The target is the UPF0435 protein EV207_11274 from Sporolactobacillaceae.

Target sequence: MDLTVKSNENIEYMLDVIKKKLQLVNQDVLKPDAFSTEFYEELHDIYQLVQKQSTFSIREMEAILDELKTIRQTTA

Starting antibody Fv, numbered sequentially along each chain (H: marks heavy, L: light, and target residues have no prefix): VH: EVQLVESGGGLVQPGGSLRLSCAASGFTLSDYETHWVRQAPGQGLEWVAYINPSDGYTSYADSVKGRFTISADTSKNTAYLQMNSLRAEDTAVYYCAREDPSDEERKFYRELDYWGQGTLVTVSS VL: DIQMTQSPSSLSASVGDRVTITCRASQSIRNGVAWYQQKPGKAPKLLIYSASSLQSGVPSRFSGSRSGTDFTLTISSLQPEDFATYYCQQAFILLSRPTFGQGTKVEIK

In silico complex, binder last:
């Protein structure tokens, strides 16, 4: 997977990895169609951050979800 | 009045062990996260470890991992830092400090609102 | 791998001067900067939390600000009791562990 390429497929992949790593498979905030390539680099930064850490406290998981809400785009 | 008081510092030989205590008063230790931060003579601040007593989650700086153990005894309102296999570079003033994990303004930030006075650990032959 | 680059490492100023200390993060940390004051032989004291919020009991001449990844501590009118070393600290929970800048020693002329 070449994550330097901005695509909807790569967005889906990164969100899937984030969901699995944080054990959040059923969270609406992680639906791929709410994310655009406009904020691709921001999502990629979160993905890399999540990949570097093996376990997360409840506070850390809440912070990741809050960050994803911030880059999420449903309206302007 | 919120207070943190460190104790247990002293002179110890390399390879030795020492246990530091951080006695809390004016607040319930288990409602907060406790950190240890150290400062070598003439140097800056270096974070060492923290514990969340409510779930037992701990984290350590790489320089001390495997040698130091942070713990808490909530019945004594006291946190501890067990230091084993001490080295000369562990020589420092050791502070304990408090973080409020429930503060709405600081929810995602680890900010140390109260500090103890520090206890000196000297590791020397 | 967050780095906090604090500048200057030291400065000399007169009573009444405006003093500015800068801390730069190597990546985004939102408002996750705390500022501490440490006087010789004393423990650090929290001054500013969440980049710009003044801790209770801290004089209003202290303020904090953020522009992107650049964070600033300002003392609007330096007082004799402000002779100290100041530290910034990375506080954002997602960047694994708290990290301190190297400090800025403020000396009164």
């Amino acid at each position: 997977m070449d994550l330097t390429v901005k695509s909807n497929e790569n967005i889906e992949y990164m969100l899937d990895v984030i969901k699995k790593k944080l054990q959040l498979v059923n969270q609406d905030v992680l639906k791929p169609d709410a994310f655009s390539t406009e904020f691709y680099e921001e999502l990629h930064d979160i993905y890399q951050l999540v990949q570097k850490q093996s376990t997360f406290s409840i506070r850390e998981m809440e912070a990741i979800l809050d960050e994803l809400k911030t880059i999420r785009q449903t309206t302007a | 009045e919120v207070q943190l008081v460190e104790s247990g510092g002293g002179l110890v030989q390399p390879g030795g062990s020492l246990r530091l205590s951080c006695a809390a008063s004016g607040f319930t230790l288990s409602d907060y996260e406790t950190h240890w931060v150290r400062q070598a003579p003439g140097q800056g601040l270096e974070w060492v470890a923290y514990i969340n007593p409510s779930d037992g989650y701990t984290s350590y700086a790489d320089s001390v991992k495997g040698r130091f153990t942070i713990s808490a005894d909530t019945s004594k309102n006291t946190a501890y830092l067990q230091m084993n296999s001490l080295r000369a570079e562990d020589t420092a003033v050791y502070y304990c400090a408090r973080e409020d994990p429930s503060d709405e303004e600081r929810k995602f930030y680890r900010e140390l609102d109260y500090w103890g006075q520090g206890t000196l650990v000297t590791v020397s032959s | 791998d967050i780095q906090m680059t604090q500048s200057p490492s030291s400065l000399s100023a007169s009573v009444g001067d405006r003093v500015t200390i800068t801390c730069r993060a190597s990546q985004s940390i939102r408002n996750g900067v705390a500022w501490y004051q440490q006087k010789p032989g004393k423990a650090p004291k929290l001054l500013i939390y969440s980049a710009s919020s003044l801790q209770s009991g801290v004089p209003s001449r202290f303020s904090g600000s953020r522009s992107g990844t650049d964070f600033t501590l300002t003392i609007s009118s330096l007082q004799p009791e402000d002779f100290a070393t100041y530290y910034c600290q990375q506080a954002f929970i997602l960047l694994s562990r708290p990290t301190f800048g190297q400090g800025t020693k403020v000396e009164i002329k």

All structures here are computed, and every binding outcome is inferred from them rather than measured.

The first round puts phenylalanine in place of H:Tyr57 and proline in place of L:Leu94, for a predicted gain that makes this the running best. The tyrosine only grazes the target, whereas phenylalanine lies against the loop at Thr55, Phe56 and Ser57. Proline keeps leucine's contacts with Ala63 and Ile64, trading Leu49 and Glu60 for Glu67, while H:Tyr50 and H:Arg110 both engage Glu60. Closer packing or a stiffer CDR-L3 could be responsible.

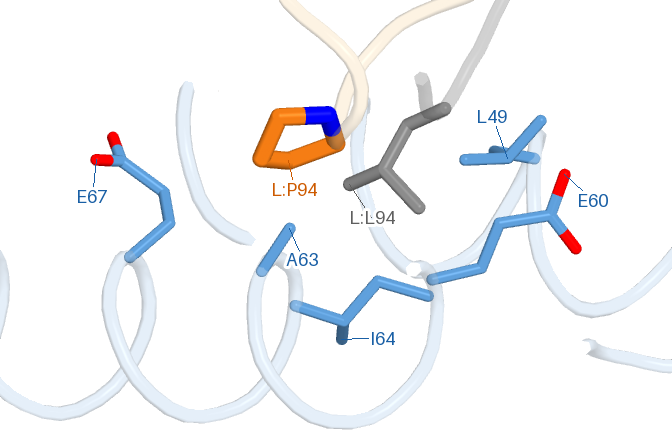
Proline (orange) in place of L:Leu94 (gray), with target residues Leu49, Glu60, Ala63, Ile64 and Glu67 in blue. Throughout, dashed lines are the polar contacts of just the one model drawn; the discussion ignores those that don't recur across predictions.

Next come glutamate in place of H:Asn52, aspartate in place of H:Glu99 and histidine in place of H:Phe108. Together they bring a predicted gain and are kept. H:Glu52 begins to brush Ser57 and Arg59, and the shorter H:Asp99 preserves the salt bridge to Arg59. Histidine gives up packing on Glu62, still covers Ala63 and Asp66, and adds a hydrogen bond to Asp66. A polar ring plausibly suits this acidic helix, though its share cannot be separated.

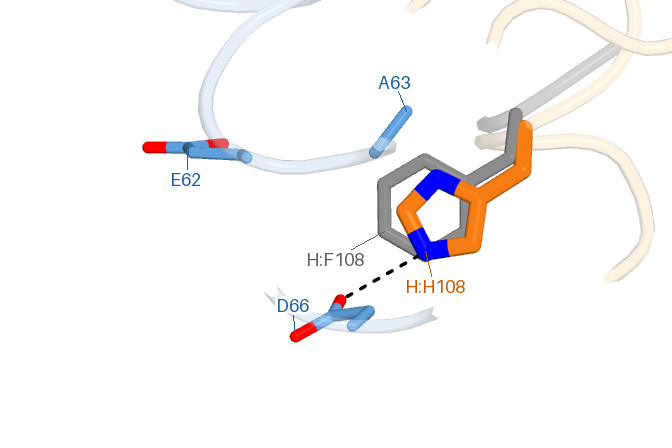
Histidine in place of H:Phe108, with Glu62, Ala63 and Asp66.

Serine in place of H:Arg110, in CDR-H3, leaves predicted binding about level, and the running best stands. The arginine pairs with Glu60 but also brings positive charge close to Arg59. Serine removes both interactions, and L:Arg97 picks up Glu60, so the effects may cancel.

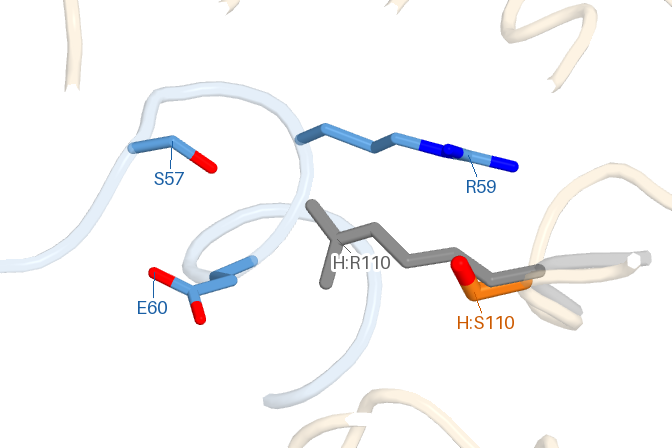
Serine in place of H:Arg110, near Ser57, Arg59 and Glu60.

With phenylalanine in place of L:Pro94, the result is a predicted loss, and proline stays. The ring reaches Leu49 and retains Ile64 and Glu67, but leaves Ala63. Elsewhere, L:Asp1 loses its salt bridge to Lys52 and L:Gln27 its hold on Asp45, suggesting that the bulkier residue shifts how the light chain sits.

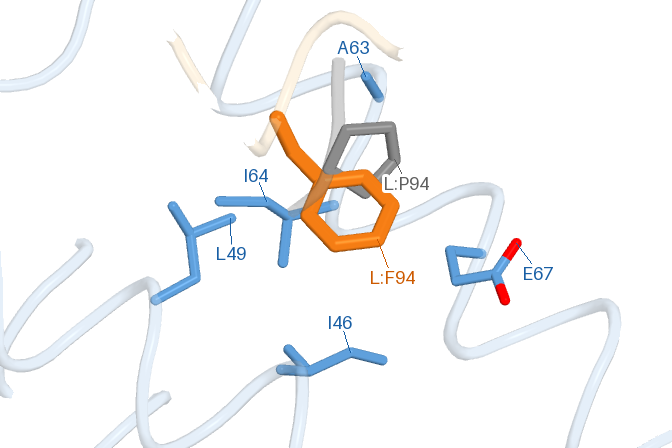
Phenylalanine in place of L:Pro94, among Ile46, Leu49, Ala63, Ile64 and Glu67.

The fifth round combines arginine in place of H:Lys107, tryptophan in place of L:Phe92 and valine in place of L:Ile93. A predicted gain makes this the running best. Arginine keeps the backbone hydrogen bond to Arg59 and adds a salt bridge to Asp66. Where phenylalanine touches only Glu67, the larger tryptophan also covers the hydrophobic Ile46 and Leu49. Valine matches isoleucine's contacts with Arg59, Glu60 and Ala63. Both the charge pairing and the wider nonpolar contact are plausible contributors.

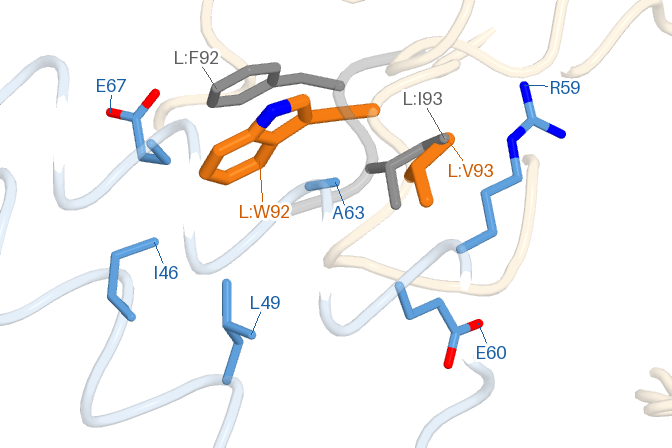
Valine in place of L:Ile93 and tryptophan in place of L:Phe92, with Ile46, Leu49, Arg59, Glu60, Ala63 and Glu67.

Tyrosine in place of L:Val93 produces a large predicted loss and is dropped. It touches the same three target residues, but across the interface H:Asp55 loses its packing on Ile58 and its hydrogen bond to that residue's backbone. The site may be too tight to take an aromatic ring without disturbing other contacts.

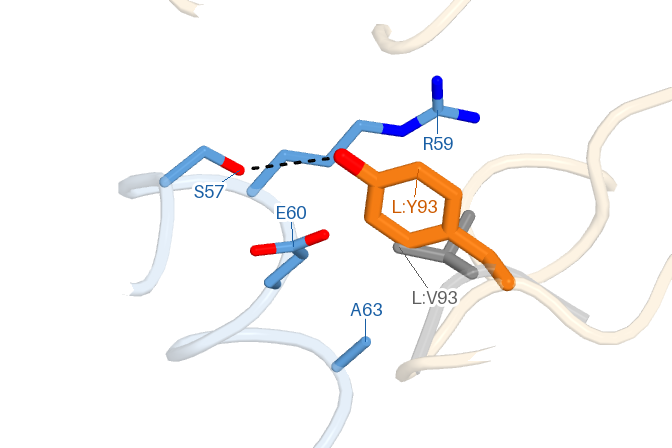
Tyrosine in place of L:Val93, beside Ser57, Arg59, Glu60 and Ala63.

Leucine in place of H:Pro101 makes no real difference to the prediction, so proline remains. Either residue rests against Arg59, and the extra flexibility and reach of leucine find no new partner.

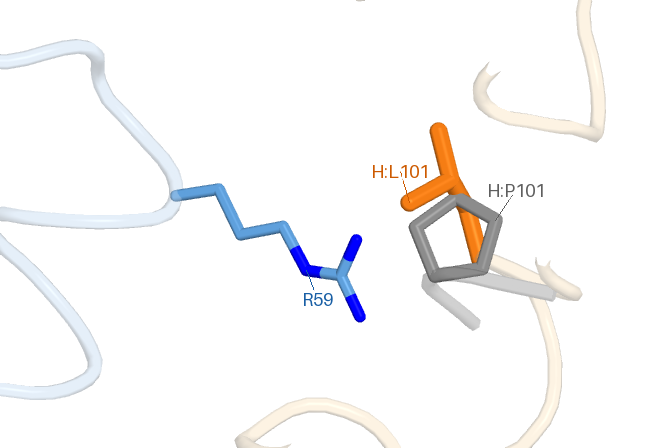
Leucine in place of H:Pro101, next to Arg59.

A predicted loss follows from tyrosine in place of H:His108, isoleucine in place of L:Val93 and proline in place of L:Leu95, and none is kept. L:Pro95 extends leucine's contact with Leu49 to Val50, Phe56 and Ile64, and isoleucine touches what valine does. Tyrosine adds packing on Glu62 but lacks the hydrogen bond to Asp66, and the salt bridge from H:Arg107 to Asp66 also disappears. Those polar bonds may be worth more than the added packing.

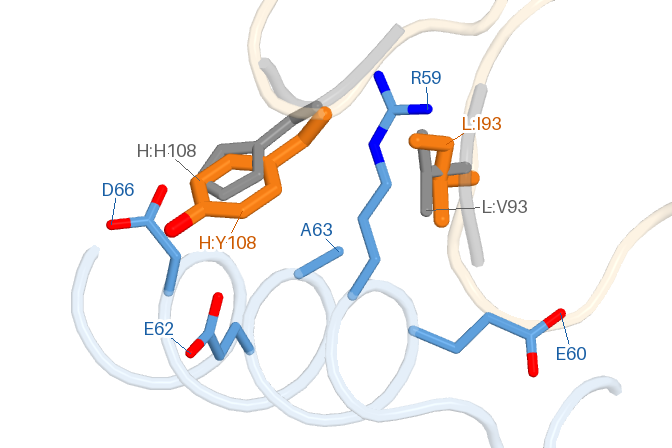
Tyrosine in place of H:His108 and isoleucine in place of L:Val93, with Arg59, Glu60, Glu62, Ala63 and Asp66.

Arginine in place of L:Ser96 yields a predicted gain and joins the running best. Serine offers only a hydrogen bond to Glu60. Arginine forms a salt bridge there, packs against Gln53, and hydrogen bonds to both Gln53 and the Thr55 backbone. H:Tyr50 and H:Arg110 release Glu60, while H:Arg107 and H:His108 gain Glu62. This lone replacement probably works because one long, positive side chain can serve both the acid and the neighbouring loop.

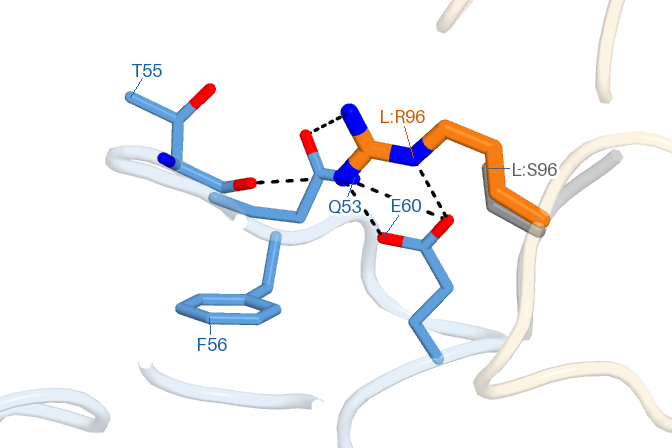
Arginine in place of L:Ser96, with Gln53, Thr55, Phe56 and Glu60.

The prediction holds roughly steady with aspartate in place of H:Glu33, in CDR-H1, and glutamate is retained. Both acids form the salt bridge to Arg59, so side-chain length appears to matter little here.

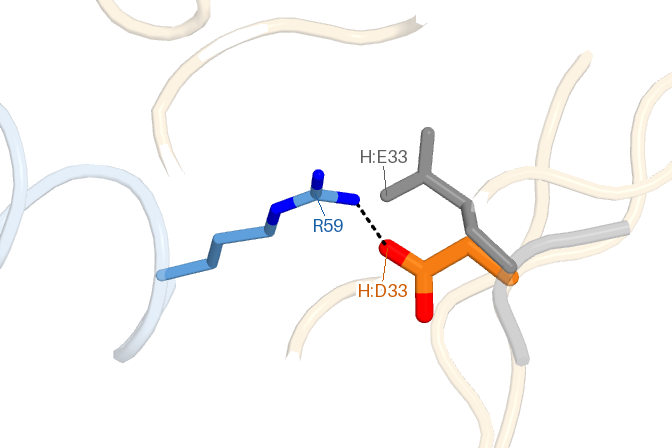
Aspartate in place of H:Glu33, beside Arg59.

Round eleven tries histidine in place of H:Phe57, glycine in place of H:Asp99 and isoleucine in place of L:Val93. The predicted loss is large, and the set is discarded. Histidine still lies on Ser57 and isoleucine keeps valine's partners, but glycine has no side chain to pair with Arg59. That missing salt bridge is the clearest suspect, although H:Arg107 and H:His108 also let go of Glu62.

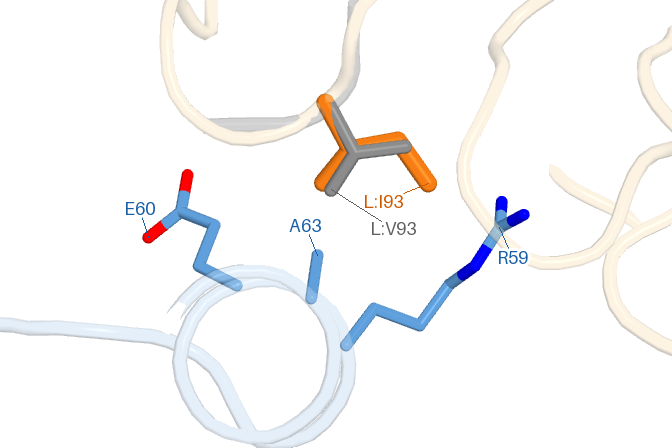
Isoleucine in place of L:Val93, with Arg59, Glu60 and Ala63.

Phenylalanine in place of H:Tyr50, alanine in place of H:His108 and asparagine in place of H:Arg110 give a predicted loss, leaving the running best as it is. H:Phe50 loses the tyrosine's faint contact with Glu60, and asparagine removes a positive charge near Arg59. Alanine reaches only Ala63, giving up Glu62 and the hydrogen bond to Asp66. Uncovering those acids likely costs more than any relief from repulsion.

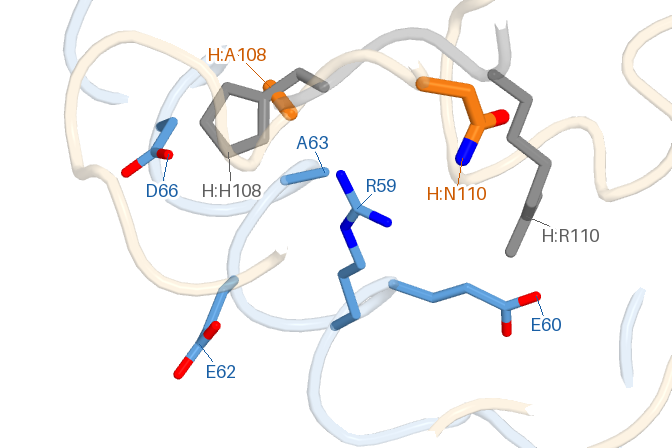
Alanine in place of H:His108 and asparagine in place of H:Arg110, with Arg59, Glu60, Glu62, Ala63 and Asp66.

Isoleucine in place of H:Phe57, glutamate in place of H:Asp99 and lysine in place of H:His108 amount to a predicted loss and are set aside. Isoleucine hardly reaches Ser57, where the ring had packed, while glutamate keeps the bridge to Arg59. Lysine leaves Glu62 and pairs with Asp66, but H:Arg107 loses its own bridge to that acid. The new charge may merely take over an existing partner.

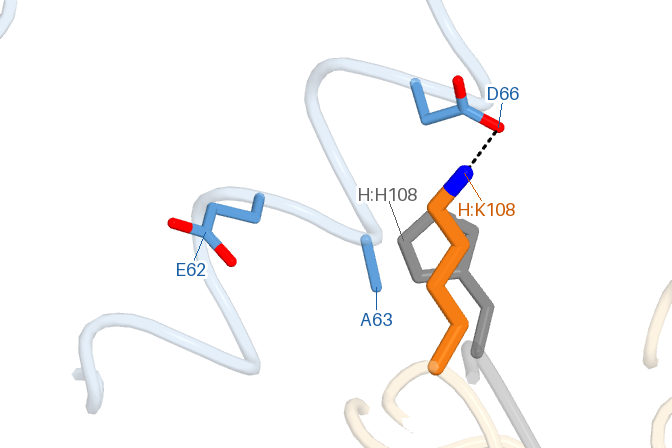
Lysine in place of H:His108, with Glu62, Ala63 and Asp66.

Aspartate in place of H:Glu52, isoleucine in place of L:Val93 and serine in place of L:Arg96 lead to a large predicted loss and are not adopted. In the running best, H:Glu52 hydrogen bonds to Ser57 and packs on Arg59; aspartate, seemingly too short, does neither. Serine still hydrogen bonds to Gln53 and Glu60 but forfeits the salt bridge and the Thr55 backbone. Isoleucine's contacts are unchanged. Both chains thus appear to loosen their grip around the target loop.

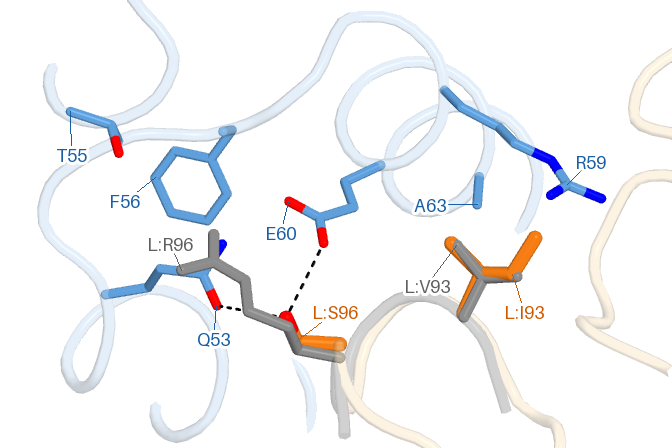
Isoleucine in place of L:Val93 and serine in place of L:Arg96, with Gln53, Thr55, Phe56, Arg59, Glu60 and Ala63.

With tyrosine in place of H:Phe57, serine in place of H:Pro101 and phenylalanine in place of H:His108, the design shows a predicted loss and goes no further. Tyrosine adds a hydrogen bond to Thr55, and serine still touches Arg59. Phenylalanine covers the same residues as histidine but cannot hydrogen bond to Asp66, which also loses H:Arg107. As in round eight, weaker pairing with Asp66 is a likely cost.

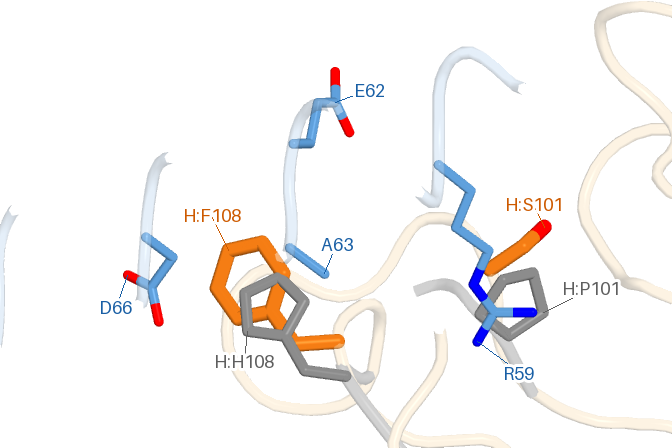
Phenylalanine in place of H:His108 and serine in place of H:Pro101, with Arg59, Glu62, Ala63 and Asp66.

Glutamine in place of H:Asp99, lysine in place of H:Arg106 and tryptophan in place of H:Arg110, all in CDR-H3, cause a large predicted loss and are rejected. Glutamine reduces the salt bridge with Arg59 to a hydrogen bond. Lysine, like the arginine before it, only skims Arg59, and tryptophan removes a nearby positive charge but makes little contact. Together with the glycine result, this points to a need for negative charge at H:99, though neither round isolates it.

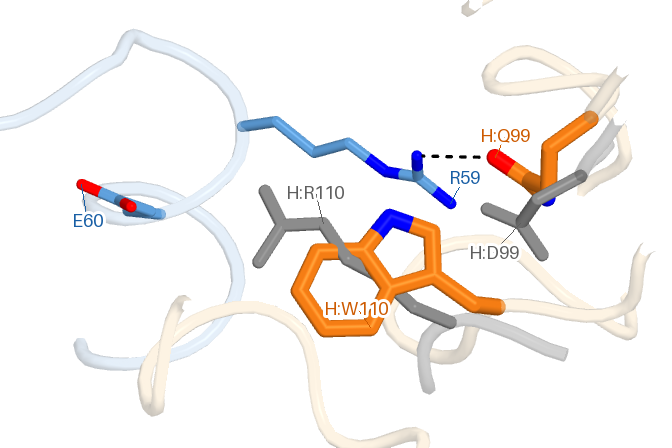
Glutamine in place of H:Asp99 and tryptophan in place of H:Arg110, near Arg59 and Glu60.

Glycine in place of H:Phe57, isoleucine in place of L:Val93 and serine in place of L:Arg96 register a large predicted loss, so the running best holds. Glycine abandons Ser57, and serine again lacks the Glu60 salt bridge and the Thr55 backbone bond, which probably weakens the hold on the loop. Isoleucine once more matches valine's contacts; since it never arrives alone, its own effect is unclear.

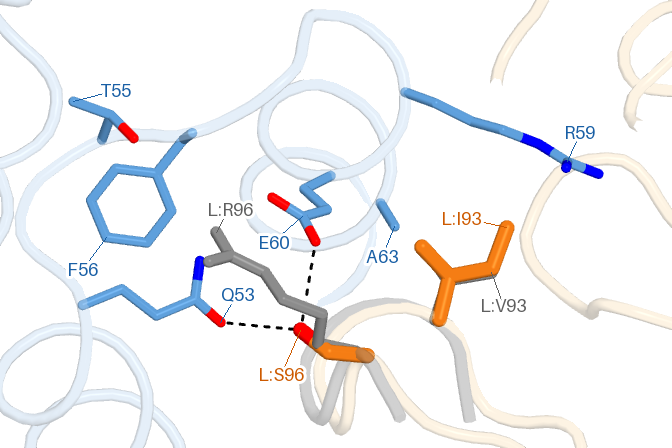
Isoleucine in place of L:Val93 and serine in place of L:Arg96, shown with Gln53, Thr55, Phe56, Arg59, Glu60 and Ala63.

Tryptophan in place of H:Tyr50, valine in place of H:Tyr109 and lysine in place of H:Arg110 come out as a large predicted loss and are not carried forward. Their direct contacts do little to explain it: H:50 still grazes Glu60, H:109 keeps its backbone bond to Arg59, and H:110 stays positive beside that arginine. H:Glu52 and H:Asp55 do lose their hydrogen bonds to Ser57 and Ile58, hinting at an indirect shift in CDR-H2.

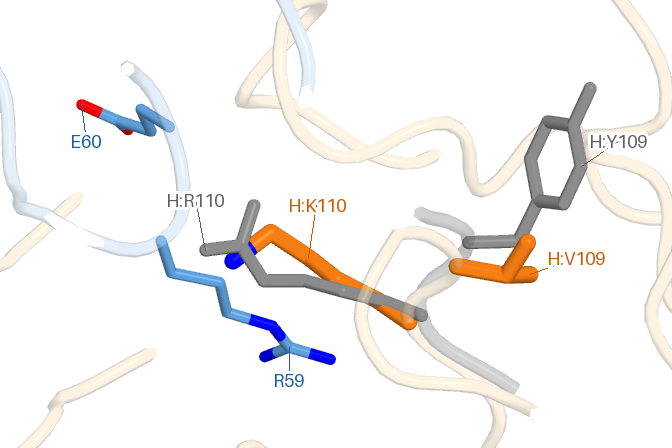
Lysine in place of H:Arg110 and valine in place of H:Tyr109, with Arg59 and Glu60.

The best design overall is the one from round nine, which accumulates the replacements of rounds one, two, five and nine. It shows a large predicted gain over the start, and its interface is modelled with confidence.

Final sequence: VH: EVQLVESGGGLVQPGGSLRLSCAASGFTLSDYETHWVRQAPGQGLEWVAYIEPSDGFTSYADSVKGRFTISADTSKNTAYLQMNSLRAEDTAVYYCARDDPSDEERRHYRELDYWGQGTLVTVSS VL: DIQMTQSPSSLSASVGDRVTITCRASQSIRNGVAWYQQKPGKAPKLLIYSASSLQSGVPSRFSGSRSGTDFTLTISSLQPEDFATYYCQQAWVPLRRPTFGQGTKVEIK

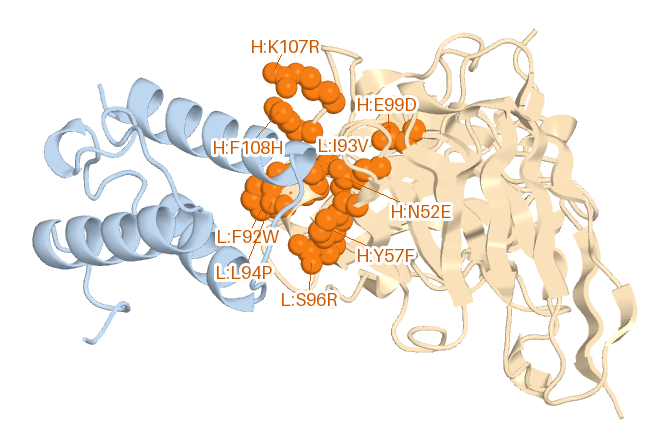
The whole final complex, with the target in pale blue, the binder in pale orange and side chains that differ from the start as orange spheres.

The predictions favor a binder that surrounds the target's Arg59, with acids at H:33 and H:99 and backbone hydrogen bonds from H:107 and H:109. The nearby acids are best met by positive charge and hydrogen-bond donors: H:Arg107 for Glu62 and Asp66, H:His108 for Asp66, and the unchanged L:Arg30 for Asp45 and Glu67. L:Arg96, which links Glu60 to Gln53 and Thr55, is the only gain shown by a single replacement. Along Ser57 and Ile58, the favored arrangement is H:Glu52, H:Asp55 and H:Phe57. The nonpolar patch of Ile46, Leu49, Ala63 and Ile64 takes a broad tryptophan at L:92 followed by compact valine and proline at L:93 and L:94.

The predictions most directly disfavor tyrosine at L:93 and phenylalanine at L:94. Evidence from combined replacements also argues against neutralizing H:Asp99, shortening H:Glu52 or L:Arg96, and exchanging H:Phe57 or H:His108. Aspartate at H:33, leucine at H:101 and serine at H:110 each appear tolerated in the design where they are tried, without a predicted benefit.